# Side-chain replacements in a minibinder for a Burkholderiaceae acylphosphatase

The starting design was a 92-residue minibinder that lay against an acylphosphatase from Burkholderiaceae, touching it mainly through one helix and one strand. Both the structures and the verdicts on binding came from computed predictions, not from measurement.

Target sequence: MNVKRLTVYANPGSLRVVAVWKSLIEHRAQVCGWSAHVNNAGGRESLSVDLVDCPAERLAIISAALSAGPMTVLTSDAESTIRSS

Starting binder sequence: NPPARSGRLVVDISALSPREKELLQGILATLIVLVIAGRRREARRVARRYGRLLSRRARRIVRRVLRAVRGASHVEMWDDPNDPNLLRFRWQ

The binder's second strand paired with a target strand, its Ser73, Val75, Met77 and Asp79 forming backbone hydrogen bonds to the target's Val38, Ala36, Trp34 and Cys32, respectively. Its first helix covered a hydrophobic surface that included the target's Leu15, Val17, Trp21, Trp34 and Val38. Each design was made from, and compared with, the best one so far, called the template.

## 1. Y50H

Y50H, in the binder's second helix, left predicted affinity about the same. Tyr50 had only grazed the target's Val18 and Lys22, and histidine made no lasting contact, so the aromatic tyrosine seemed to contribute little. Elsewhere, the binder's His74 gained a hydrogen bond to the backbone of target Ala36, without evident benefit.

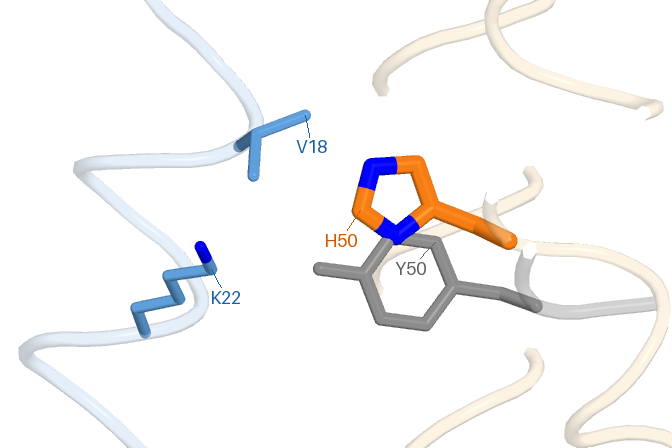
Y50H near target Val18 and Lys22, with the old side chain gray, the new one orange and target residues blue. Here and below, any dashes link polar atoms that lie close in one sampled model; some don't hold up in repeat predictions, and the text doesn't count them.

## 2. I36V

With I36V, in the first helix, predicted binding was weaker. Valine still rested on the target's Val38, and its backbone added a hydrogen bond to target Asn39. Being one carbon shorter than isoleucine, it probably filled this hydrophobic site less completely.

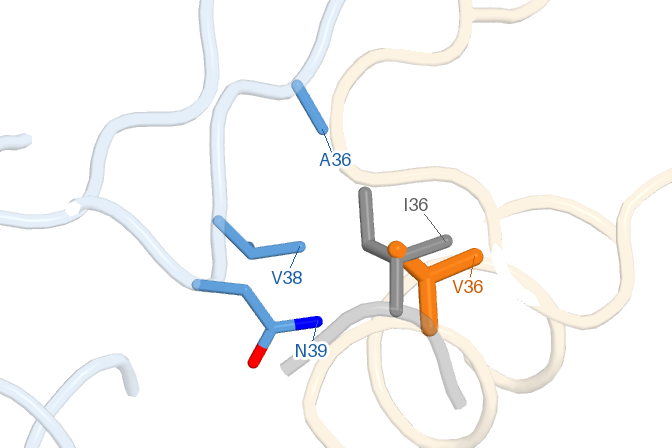
I36V with target Ala36, Val38 and Asn39.

## 3. S73A and E76F

The design combining S73A and E76F, both on the pairing strand, came out behind in the prediction. Alanine preserved the backbone bond to target Val38, and phenylalanine lay against target Ser35 as glutamate had. A large nonpolar ring may have been a poor neighbour for the serine hydroxyl, but the two replacements could not be separated.

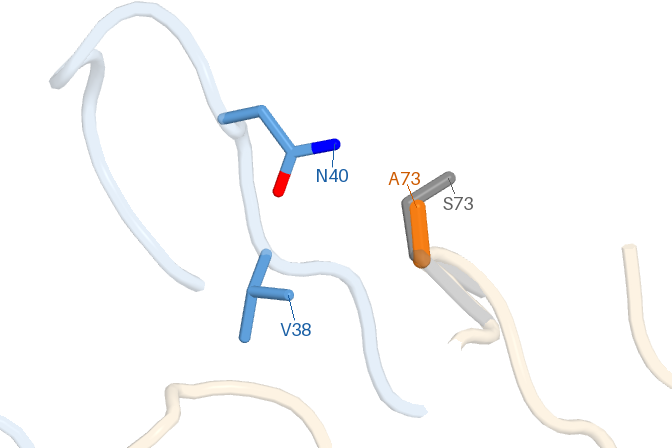
S73A with target Val38 and Asn40.

## 4. S73A and E76P

When S73A was paired with E76P, predicted affinity fell sharply. Ala73 again kept its backbone bond, but proline only brushed the target's Trp34 and Ser35, and the binder's Val75 lost contact with Trp34. New contacts from the binder's Gln25, Ile36 and His74 did not compensate. Proline lacks an amide hydrogen and fits strands badly, so distortion probably explained why this design fared worse than the previous one, which shared S73A.

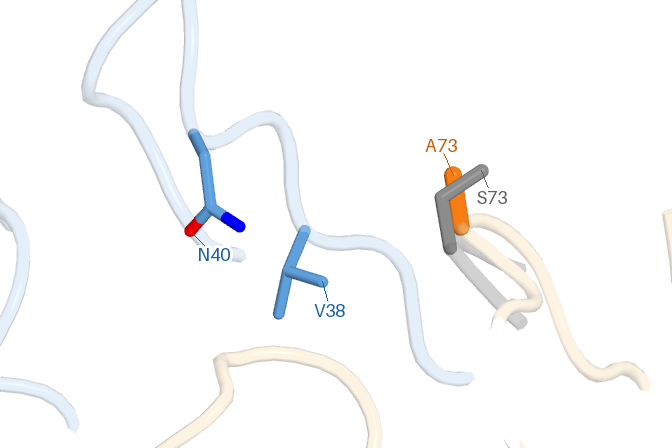
S73A, from the design containing E76P, with target Val38 and Asn40.

## 5. E76D

E76D alone made the binder neither more nor less likely to bind, by the model. The shorter aspartate kept the negative charge and hydrogen-bonded to target Ser35, against which glutamate had simply packed. Either acid seemed to suit this polar neighbour.

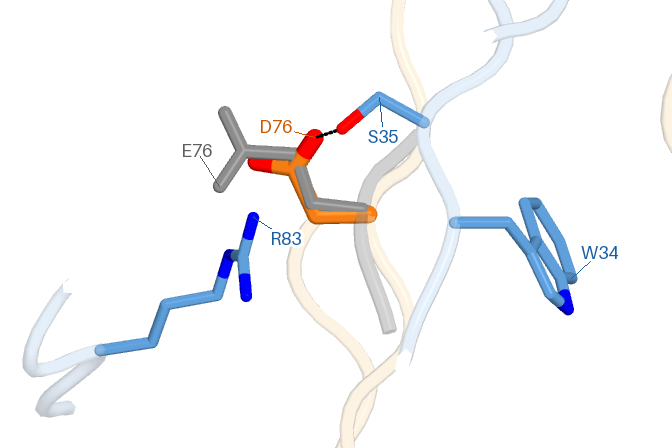
E76D with target Trp34, Ser35 and Arg83.

## 6. V33E

Predicted binding was essentially unchanged by V33E, in the first helix. Glutamate retained valine's contacts with the target's Leu15 and Val17 and reached its Ala36, but brought a negative charge close to target Glu45. The binder's Ile36 also touched more of the target strand. Added packing may have offset the repulsion.

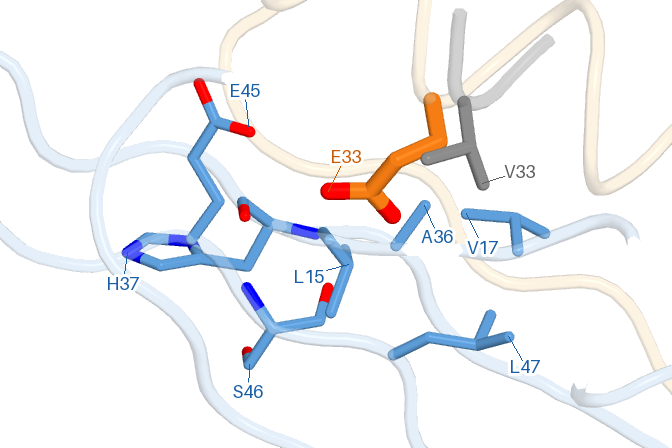
V33E among target Leu15, Val17, Ala36 and Glu45.

## 7. R39I

R39I, in the loop after the first helix, made the design less likely to bind, by the model. Arginine had lain against target Gly13 and hydrogen-bonded to the backbone of target Leu15, whereas isoleucine held no stable contact. A short hydrocarbon side chain has neither arginine's reach nor its hydrogen-bond donors, which probably accounted for the loss. The starting design remained the template.

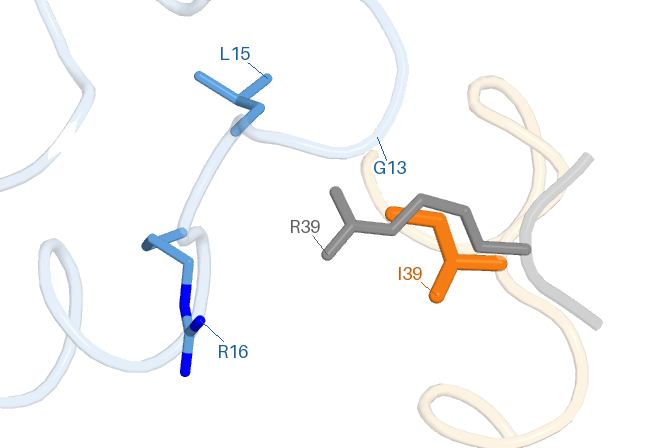
R39I with target Gly13, Leu15 and Arg16.

## 8. Y50K

With Y50K, predicted affinity rose, and this design became the template. Lysine made no persistent contact with the target, giving up tyrosine's faint touch on target Val18 and Lys22. Elsewhere, the binder's Leu34 settled against target Val17, and its His74 bonded to the backbone of target Ala36. That bond had also appeared with Y50H, to no advantage. A small adjustment of the first helix was possible, but the contacts at position 50 did not explain the gain.

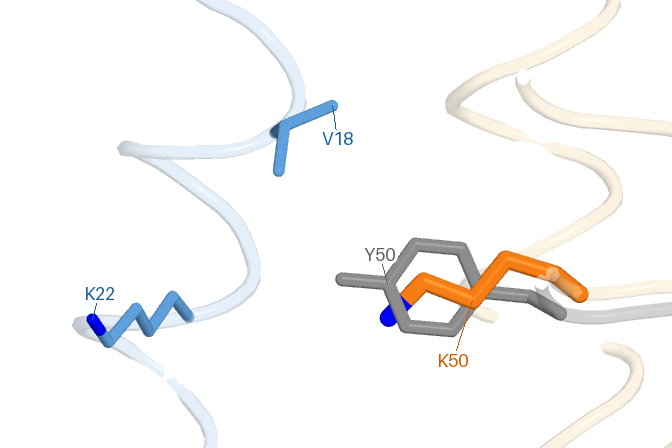
Y50K near target Val18 and Lys22.

## 9. I36V

On the Lys50 template, I36V came out behind in the prediction. Isoleucine now touched both Ala36 and Val38 of the target, while valine reached only Val38. The binder's Leu34 also lost target Val17, although its His74 gained contacts with target His37. Two losses on different templates suggested that the site needed isoleucine's extra carbon.

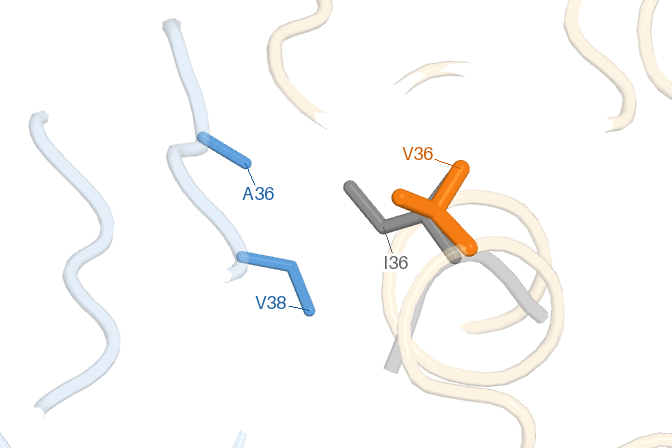
I36V with target Ala36 and Val38.

## 10. V33F and S73R

V33F and S73R together gave stronger predicted binding, and both were carried forward into the new template. Phenylalanine kept the contacts with target Leu15 and Val17 and extended to target Glu45, plausibly covering more surface without the like charge that glutamate had brought. Arg73 bonded to and packed against target Val38 just as serine had in the template. This design alone could not assign the credit.

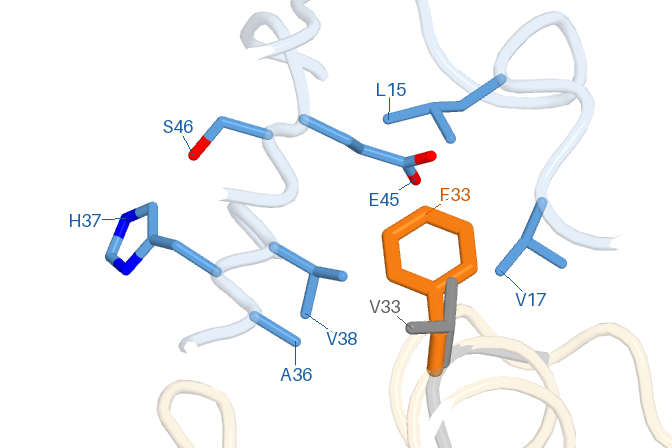
V33F among target Leu15, Val17, Val38 and Glu45.

## 11. R73S

The reversion R73S left the design level with the template in the prediction. Serine lost the packing against target Val38 but kept the backbone bond, which needs no particular side chain. Since arginine proved dispensable, Phe33 was the likely source of the preceding gain. The template retained Arg73.

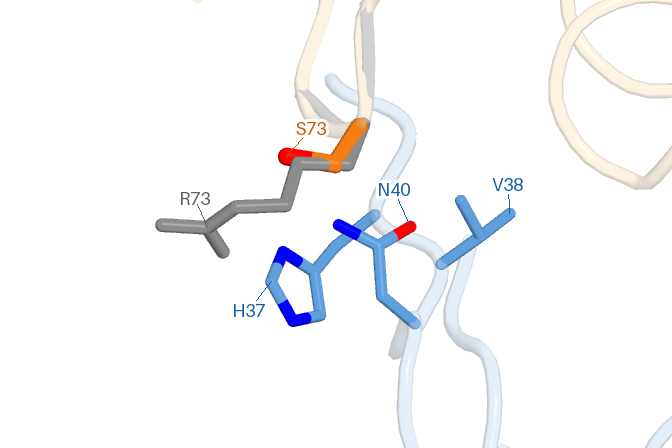
R73S with target His37, Val38 and Asn40.

## 12. W78Y and R90E

Predicted affinity held steady after W78Y, on the pairing strand, and R90E, on the third strand. Tyrosine kept tryptophan's contact with target Arg83 but lost target Ser85. Glu90 barely reached Arg83, where Arg90 had made no regular contact, so the opposite charges apparently formed no useful pair. Several helix contacts also shifted, with the binder's Ile27 and Lys50 replacing its Ala29 against target Trp21.

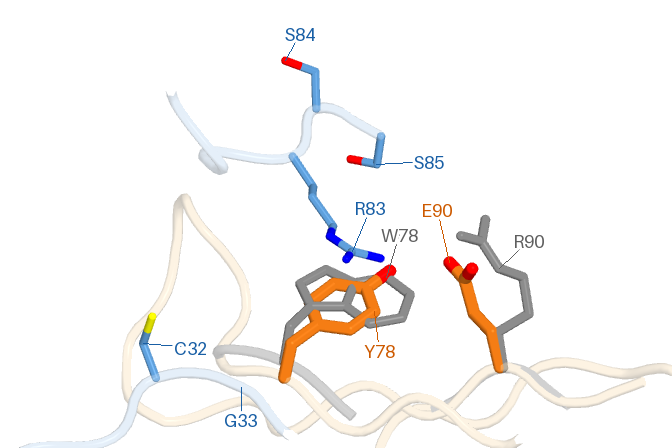
W78Y and R90E with target Arg83, Ser84 and Ser85.

## 13. L34I and E76R

Combining L34I, in the first helix, with E76R made the design far less likely to bind, by the model. Both positions kept their target partners, Val17 and Ser35 respectively. However, the binder's Arg39 lost target Gly13, and its His74 lost the bond to target Ala36. Isoleucine's branching near the backbone may have strained the helix, or the long, positive arginine may have disturbed the strand. Neither replacement was tested alone.

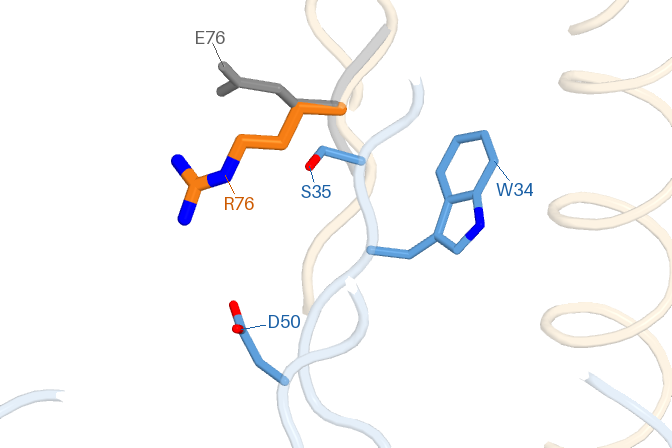
E76R with target Trp34, Ser35 and Asp50.

## 14. E76N

E76N produced no clear change in predicted binding. Like aspartate, asparagine hydrogen-bonded to target Ser35, suggesting that a modest polar group sufficed without a negative charge. The binder's His74 exchanged its bond to target Ala36 for packing on target His37, so that bond appeared inessential.

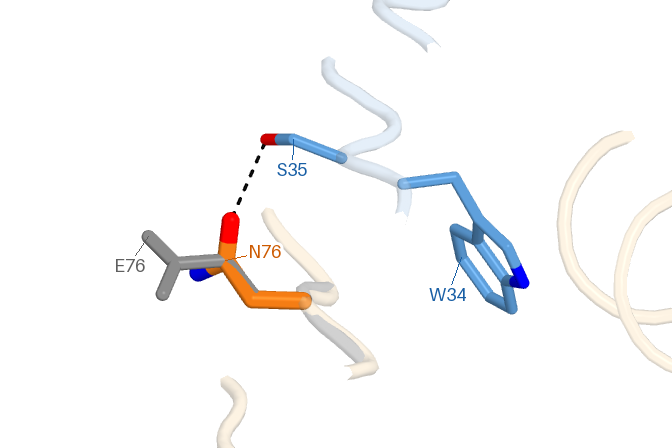
E76N with target Trp34 and Ser35.

## 15. Q25T

The design carrying Q25T, in the first helix, came out roughly even in the prediction. Glutamine had rested on target Val31, while the shorter threonine only skimmed target Trp34. The binder's Ile32 and Val75 lost Trp34, but its Phe33 gained target Ala36, and target Trp21 again changed partners. The helix seemed able to settle in more than one comparable way.

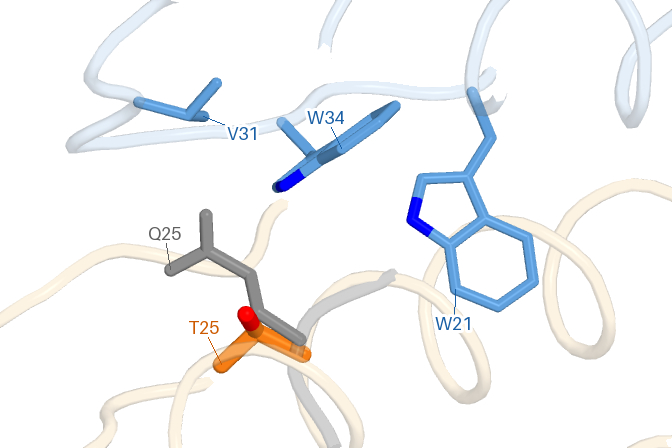
Q25T with target Trp21, Val31 and Trp34.

## 16. W78Q

With W78Q, predicted affinity neither rose nor fell appreciably. Tryptophan's packing on target Arg83 and Ser85 gave way to faint contact with target Cys32 and Gly33, and the binder's Gln25 left target Val31. The large ring therefore seemed to add little at the target's C-terminal end, and the template was kept.

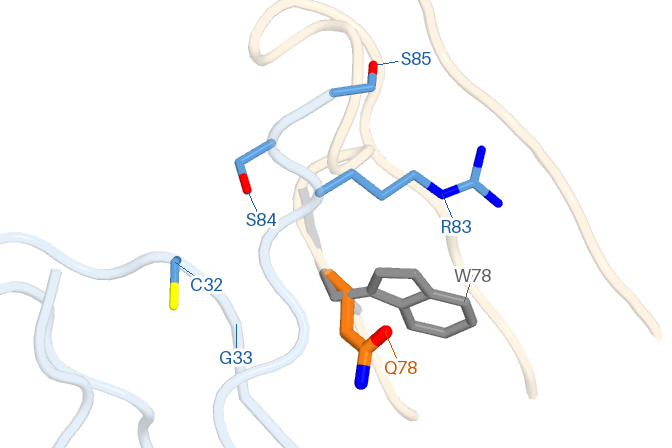
W78Q with target Cys32, Gly33, Arg83 and Ser85.

## The final design and the target's preferences

The best design overall was design 10, carrying V33F, Y50K and S73R. It came out far ahead of the start in the prediction, with a confidently modelled interface.

Final binder sequence: NPPARSGRLVVDISALSPREKELLQGILATLIFLVIAGRRREARRVARRKGRLLSRRARRIVRRVLRAVRGARHVEMWDDPNDPNLLRFRWQ

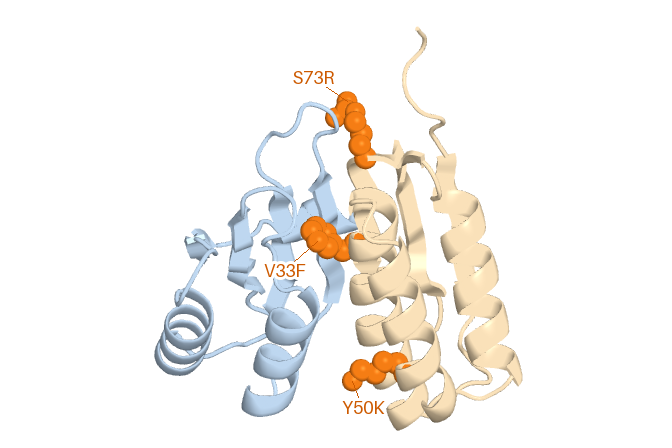
The final complex, with the target pale blue, the binder pale orange and side chains differing from the start as orange spheres.

The predictions favored a binder that paired its backbone with the target strand from Cys32 to Val38, through positions 73, 75, 77 and 79, and laid a hydrophobic helix alongside. On that helix they favored a large aromatic residue at 33, over target Leu15 and Val17, and isoleucine at 36, against target Ala36 and Val38. Arginine was preferred at 39, where it could bond to the target's loop. Lysine was preferred at 50, for reasons that remained unclear.

Binder position 76, facing target Ser35, accepted glutamate, aspartate or asparagine, while positions 25, 73 and 78 tolerated smaller side chains. The predictions argued against valine at 36, isoleucine at 39 and, most likely, proline in the pairing strand. Phenylalanine or arginine at 76, alanine at 73 and isoleucine at 34 also warranted caution, although each was seen only alongside another replacement.